Target, the alphaproteobacterial chaperone NapD: MPDPERAAAEPLGVISSLVVQARPERLAEIVDAIQARSDAEIAAMDPVGKLVVVLETASDRGLADATDALAALPGVLSVALVYHHSEPRAEGQAGLSPDWRAPR

Starting nanobody: QVQLQESGGGLVQPGGSLRLSCAASGRTDSTYFMGWFRQAPGKGREFVASILWSSGYTDYTDSVKGRFTISRDNAKNTMYLQMNNLKPEDTATYYCARLELWRRGLTEEDVDHWGQGTQVTVSS

Here is the predicted structure of the unmutated complex.
Amino acid sequence: MPDPERAAAEPLGVISSLVVQARPERLAEIVDAIQARSDAEIAAMDPVGKLVVVLETASDRGLADATDALAALPGVLSVALVYHHSEPRAEGQAGLSPDWRAPR
Amino acid sequence: QVQLQESGGGLVQPGGSLRLSCAASGRTDSTYFMGWFRQAPGKGREFVASILWSSGYTDYTDSVKGRFTISRDNAKNTMYLQMNNLKPEDTATYYCARLELWRRGLTEEDVDHWGQGTQVTVSS
């Protein structure tokens, strides 16, 4: 049984929420940098520099790379993953069980 | 207690401009967001624009982008809304607002302090 799910892959494989702590005087630059990314959206922020950022990446590797990029922005003090949801593609589970909805 | 006083409203023809001001007084010893909401007759208050006081970061509702500019003057503790190319659908009471938190999809329930409002009427 061939496993064709690779051909159907789309960017919405991983949705994550991050809490970013930043120096409040740097918020404008940090917001601009986040908004320049195609994979990120700011969901909320407070005046003392806490941001909630939603990432949509194609893979866990993409999540790690985006997280590292955000952590490297000048003025960012920390980045913490607080929610992670993986939408499994039709995984290489041509396996014959009702396992089509792999957990996570 | 924070007190907010709007001014600058009036009657203007379509295509015209107005500048709203919001003077803040009282204790303002923490970083905060300020913003403008507006209420058209028969509708709820809707978000127009916000500014993070400390950094000057701004956000706008889509219908006013490119036409409205929010700004602040720290020395006067005053926020402004420059409204250009006004349209009849901009007719509303405009409220100055202070918020402790910004989130996507702001509503009037997110506002911690309101001003008393200033009327803007855009009519031919």

The site spans a NapD helix carrying L27, A28 and V31, a strand from E41 to D46, and the loop residue P47. The nanobody's CDR3 lies along the strand, CDR1 meets its end, and CDR2 faces the helix. Numbering runs sequentially along each chain, with no antibody scheme, and residues are the binder's unless assigned to NapD. All structures and binding changes here are computer predictions, with no laboratory measurement behind them.

Problem: F33 in CDR1 rests against NapD M45, D46 and P47. What does F33L do?

Solution: Computed binding goes down, so the starting design remains the current lead. L33 only grazes NapD P47, and the CDR2 contacts rearrange. Leucine probably covers the strand's end less well than a flat ring.

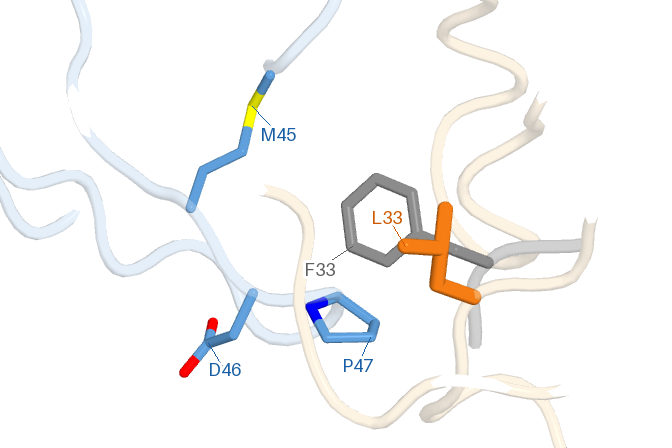
F33L beside NapD M45, D46 and P47, with the old side chain gray, the new one orange and target residues blue. These views use one predicted model apiece and draw its polar contacts as dashes; the text counts only contacts that most of the models share.

Problem: S55 in CDR2 skims NapD P24, E25, L27 and A28. How does S55F fare?

Solution: Computed binding holds level, and the swap is not kept. F55 lies against NapD L27, A28 and V31, but L52 and Y57 each lose a helix contact, which may cancel the gain.

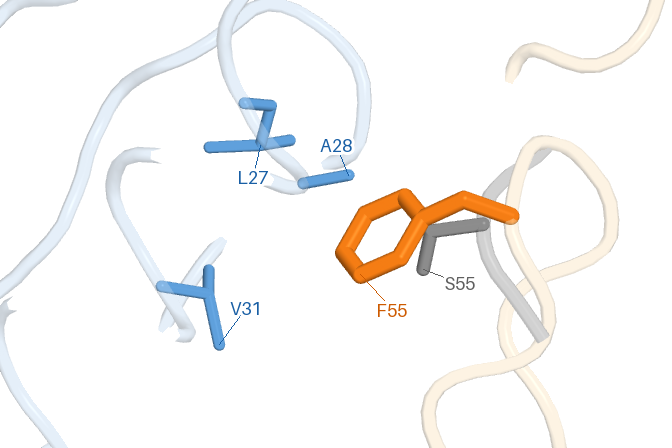
S55F overlaid near NapD L27, A28 and V31.

Problem: What if that lightly touching serine becomes an acid, S55D?

Solution: Computed binding goes down sharply, and no reliable bound arrangement emerges. A charge may be costly beside the helix's nonpolar side chains.

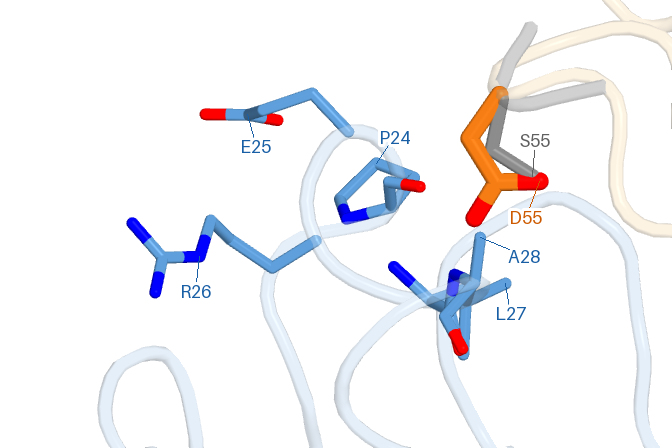
S55D on the earlier pose, near NapD P24 through A28.

Problem: Y57 in CDR2 contacts NapD A28, V31 and M45, while F33 covers the strand's end. What comes of F33L/Y57H?

Solution: Computed binding falls a long way, leaving the binder's placement uncertain. F33L alone costs less, so the smaller, more polar histidine probably adds to the loss.

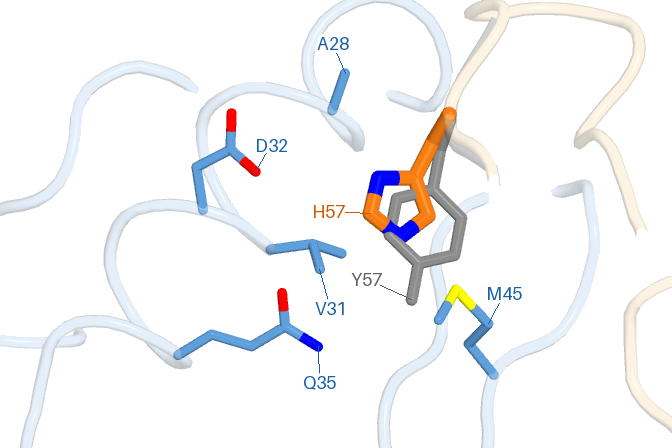
Y57H on the earlier pose, near NapD A28, V31 and M45.

Problem: S55 and Y57 both face the NapD helix, around A28. What follows from S55G/Y57F?

Solution: Computed binding goes up, and this variant becomes the current lead. F57 meets NapD V31, Q35 and M45, and G55 brushes NapD A28. W102 gains NapD A43, while L52 loses NapD P47. A ring without a hydroxyl may suit this largely nonpolar patch, though neither swap is tested alone.

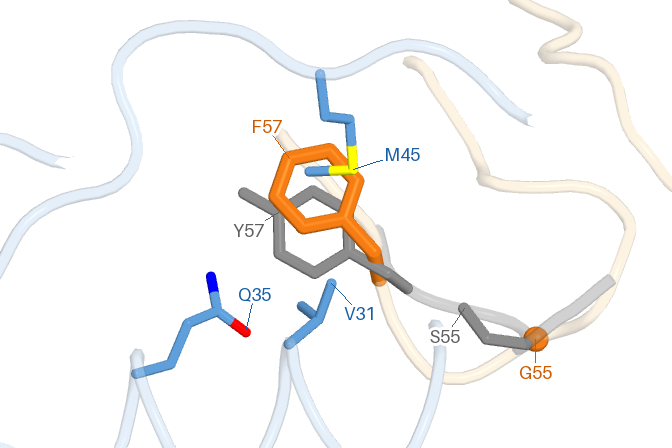
S55G/Y57F overlaid near NapD V31, Q35 and M45.

Problem: G55 just reaches NapD A28. What is the effect of G55Y?

Solution: Computed binding drops steeply, although Y55 sits against NapD A28. The contacts do not explain this, and bulk alone is a doubtful cause, since phenylalanine is tolerated here in the starting design.

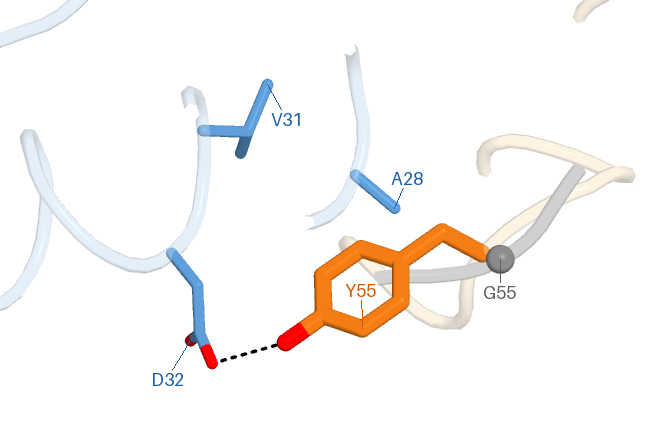
G55Y near NapD A28, V31 and D32.

Problem: Y32 in CDR1 makes glancing contact with NapD P47. What happens with Y32R?

Solution: Up goes computed binding, and R32 joins the current lead. In this variant the arginine has no consistent partner on NapD, so the benefit may be indirect, perhaps through loop shape or charge.

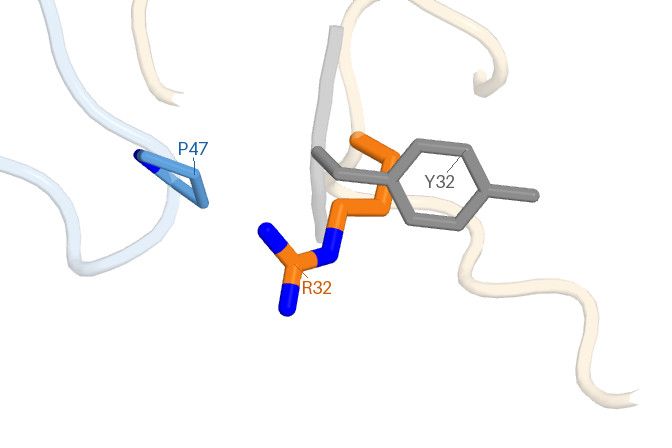
Y32R near NapD P47.

Problem: In CDR3, R104 forms a salt bridge with NapD E41 and hydrogen bonds to the backbone of NapD I42 and A43. G105 has no lasting contact. How does R104P/G105H compare?

Solution: Computed binding goes down. P104 scarcely reaches NapD I42 and A43, H105 finds no steady partner, and W102 loses NapD A43 and A44. The lost bonds along the strand are a likely cause.

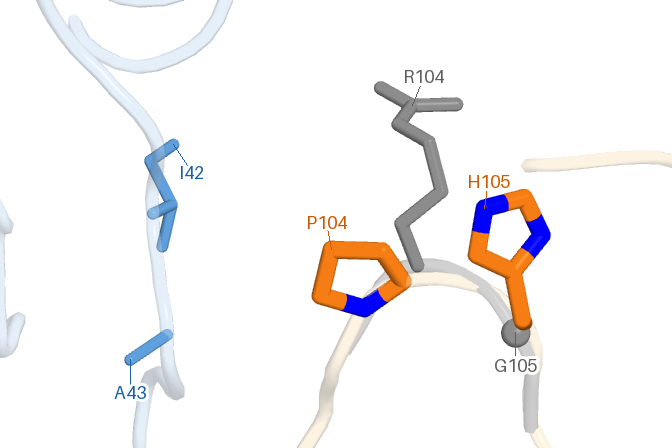
R104P/G105H overlaid near NapD I42 and A43.

Problem: With R104 bonded to that same stretch of strand, what does R104P do alone?

Solution: Again computed binding goes down, so proline is enough to cause a loss. P104 leans on NapD A43, but the polar bonds and the same W102 contacts vanish. Proline has no backbone NH to donate, which probably disrupts pairing with the strand.

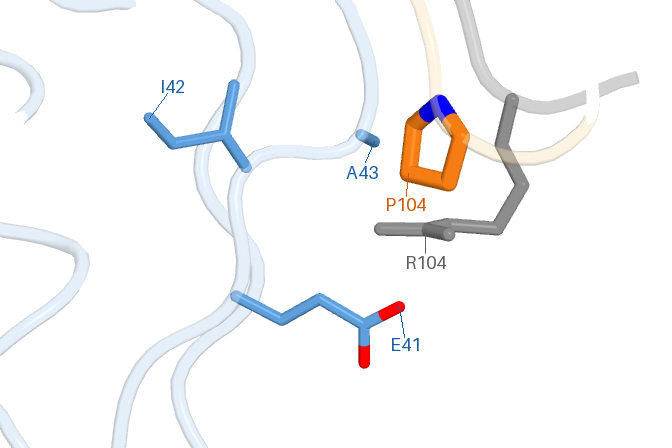
R104P near NapD E41, I42 and A43.

Problem: R103 lies against NapD A44. What does R103F bring?

Solution: The result is a large fall in computed binding. F103 still touches NapD A44, so the contacts leave the loss unexplained.

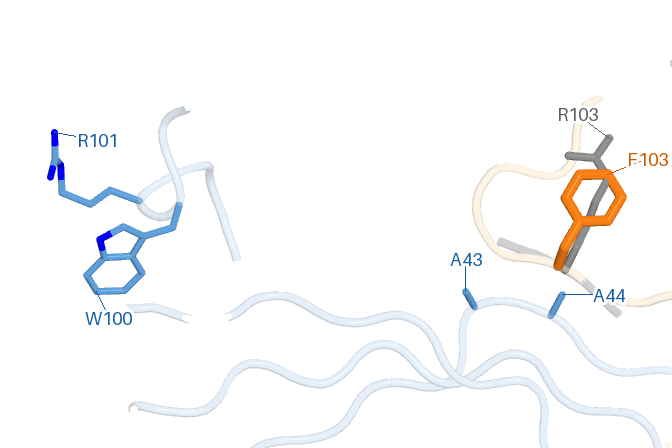
R103F near NapD A43, A44, W100 and R101.

Problem: L101 touches NapD D46, while D110, also in CDR3, has no steady target contact. What about L101A/D110E?

Solution: Computed binding is essentially unchanged, and the current lead stays. A101 still reaches NapD D46, and E110 remains unengaged. Unless the swaps offset each other, a small side chain seems sufficient at 101.

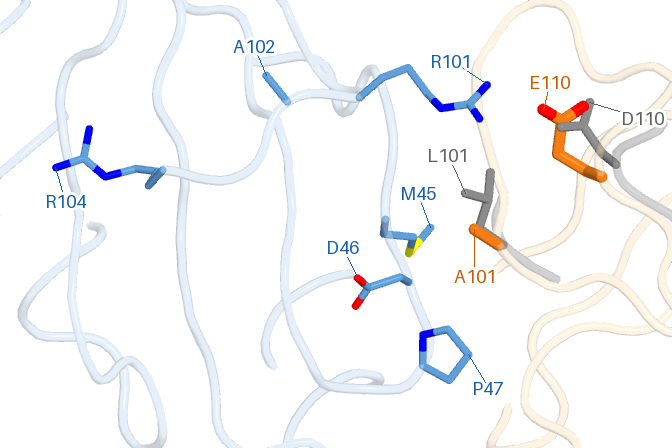
L101A/D110E with NapD M45, D46, P47 and R104.

Problem: F57 contacts NapD V31, Q35 and M45, and L101 contacts NapD D46. How does F57Y/L101I turn out?

Solution: Computed binding goes far down, though both positions keep their partners. The restored hydroxyl may be awkward to bury, or isoleucine's branching near the backbone may strain CDR3. This variant cannot separate the two.

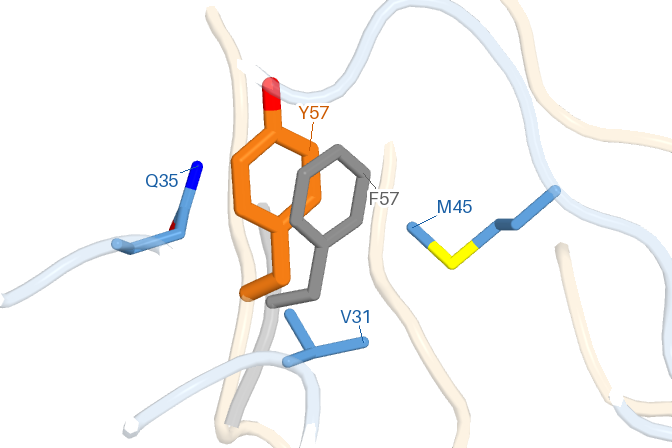
F57Y near NapD V31, Q35 and M45.

Problem: D110 has no regular partner on NapD. What does D110S change?

Solution: Computed binding plunges, and the complex cannot be placed with confidence. Since the variant with glutamate is tolerated, an acid here may support the shape of CDR3.

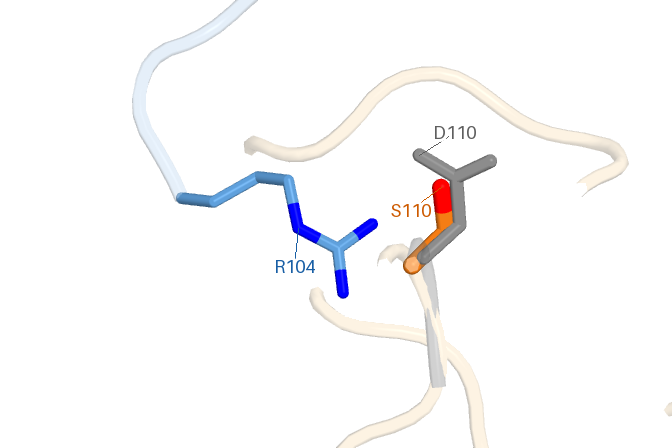
D110S on the earlier pose, with NapD R104.

Problem: The binder's R104 bonds to NapD E41, I42 and A43. What is the result of R104H?

Solution: Computed binding stays about the same, and arginine is retained. H104 hydrogen bonds to NapD E41 and preserves both bonds to the strand's backbone, while T31 gains one to the backbone of NapD P47. Set beside proline, this suggests that hydrogen bonding matters more than a full salt bridge.

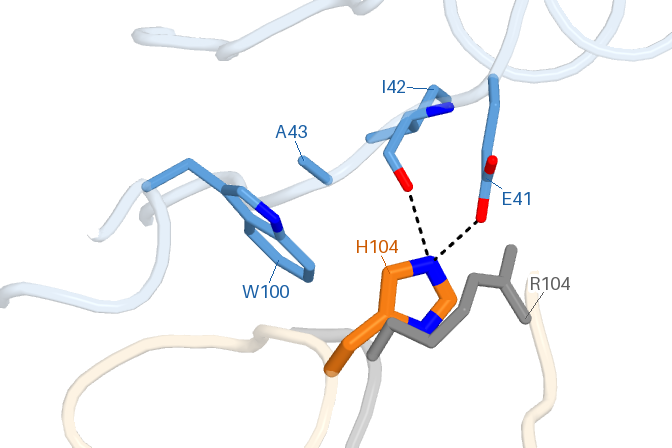
R104H near NapD E41, I42 and A43.

Problem: F57 spans NapD V31, Q35 and M45. How does F57R perform?

Solution: Computed binding goes down heavily. R57 merely brushes NapD Q35, and W102 loses NapD A43. A charged side chain is probably a poor match for valine and methionine.

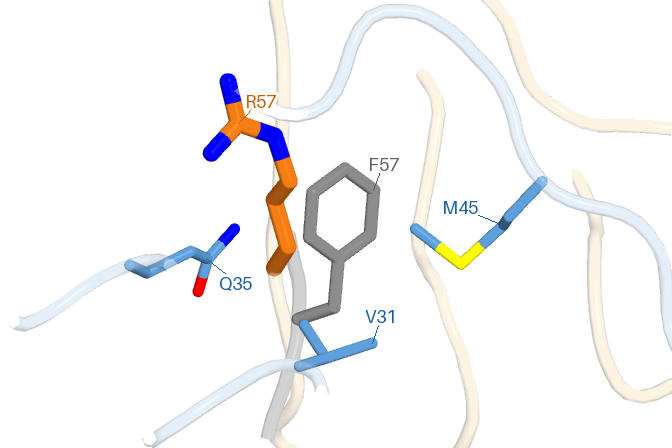
F57R near NapD V31, Q35 and M45.

Problem: E100 in CDR3 grazes NapD P47. What does the charge reversal E100R do?

Solution: Computed binding goes up, and the swap is carried into the current lead. R100 itself still only skims NapD P47, but T31 now contacts NapD L27 and hydrogen bonds to the backbone of NapD P47. The gain may come from CDR1 settling closer.

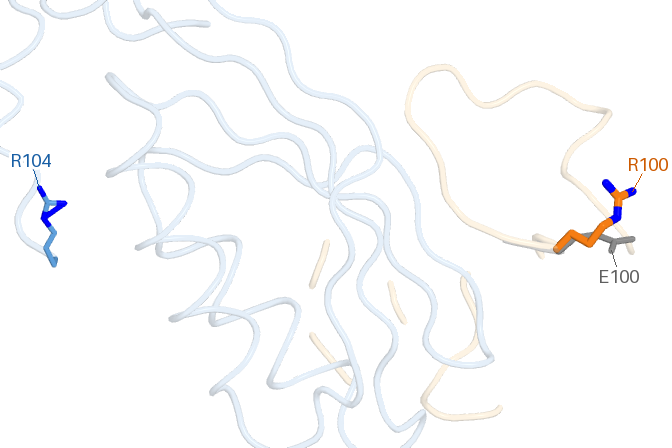
E100R with NapD R104.

Problem: With R100 in place, F57 still covers NapD V31, Q35 and M45. What does F57R do in this setting?

Solution: Computed binding goes down. The binder shifts, and R57 forms a salt bridge with NapD D32 and a hydrogen bond to NapD Q35. R32, F33 and W53 gain contacts, while T31 loses its hold on NapD P24, L27 and P47. The new bonds apparently do not repay the lost packing.

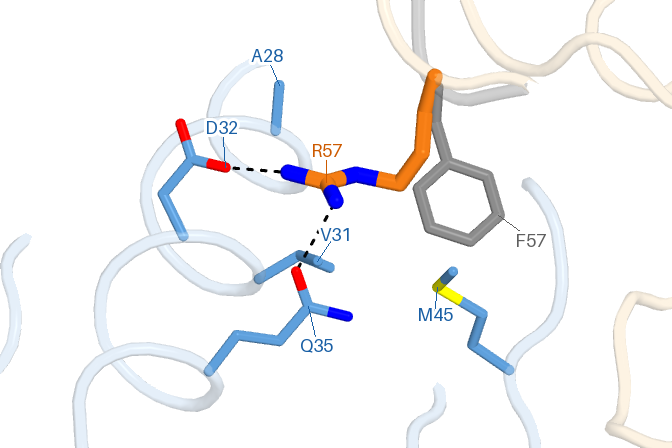
F57R overlaid near NapD V31, D32, Q35 and M45.

Problem: F33 now rests on NapD M45. What follows from F33N?

Solution: A steep drop in computed binding leaves no dependable picture of the complex. Together with F33L, this suggests that the position needs a large nonpolar ring.

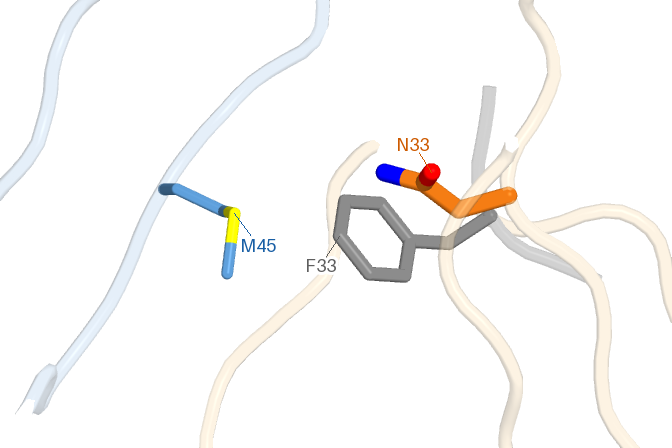
F33N on the earlier pose, near NapD M45.

Problem: R103 still contacts NapD A44. How does R103E fare?

Solution: Computed binding goes down, although E103 keeps that contact. As phenylalanine also loses here, arginine's charge or reach may help in a way the contacts do not show.

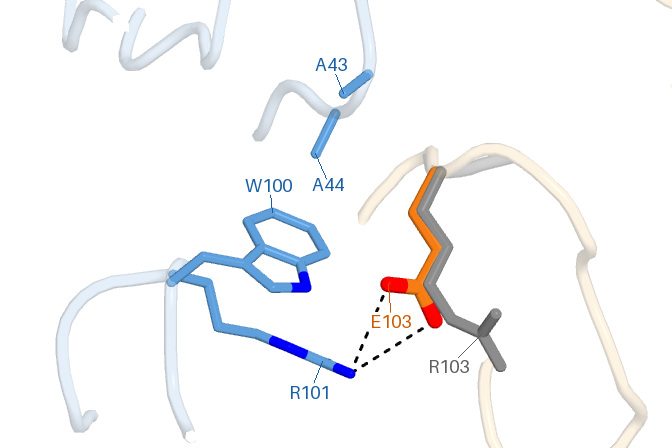
R103E overlaid near NapD A43, A44, W100 and R101.

The best design carries Y32R/S55G/Y57F/E100R, with a confidently modelled interface and computed binding far above the start: QVQLQESGGGLVQPGGSLRLSCAASGRTDSTRFMGWFRQAPGKGREFVASILWSGGFTDYTDSVKGRFTISRDNAKNTMYLQMNNLKPEDTATYYCARLRLWRRGLTEEDVDHWGQGTQVTVSS

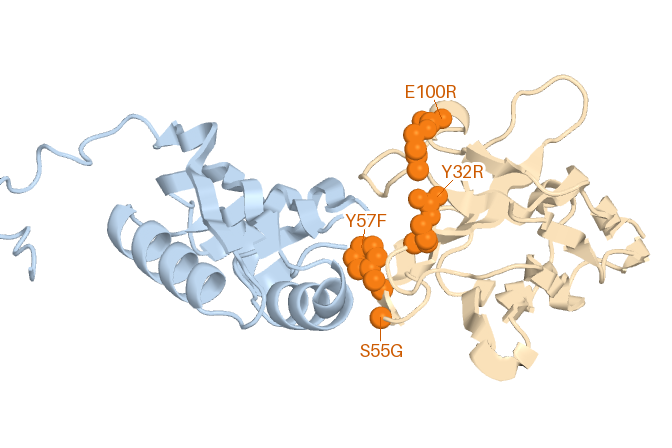
The final complex, with NapD pale blue, the binder pale orange and the changed side chains as orange spheres.

The predictions favor a binder that pairs with NapD's strand and covers the nonpolar surface beside it. In CDR3, W102 lies across NapD I42 to M45 and makes a backbone hydrogen bond with the last of these. Position 104 does best with a free backbone NH and a side chain that can bond to NapD E41, as arginine and histidine do. Arginine is preferred at 103, over NapD A44. Phenylalanine is favored at 33 and 57, both against NapD M45, while T31 holds NapD P24, L27 and P47.

Around this core, the predictions favor arginine at 32 and 100, an acid at 110, and glycine at 55 in company with F57, although these residues touch NapD little or not at all. They disfavor proline at 104, aspartate or tyrosine at 55, and smaller or more polar replacements for the two phenylalanines, even when the replacement gains a salt bridge.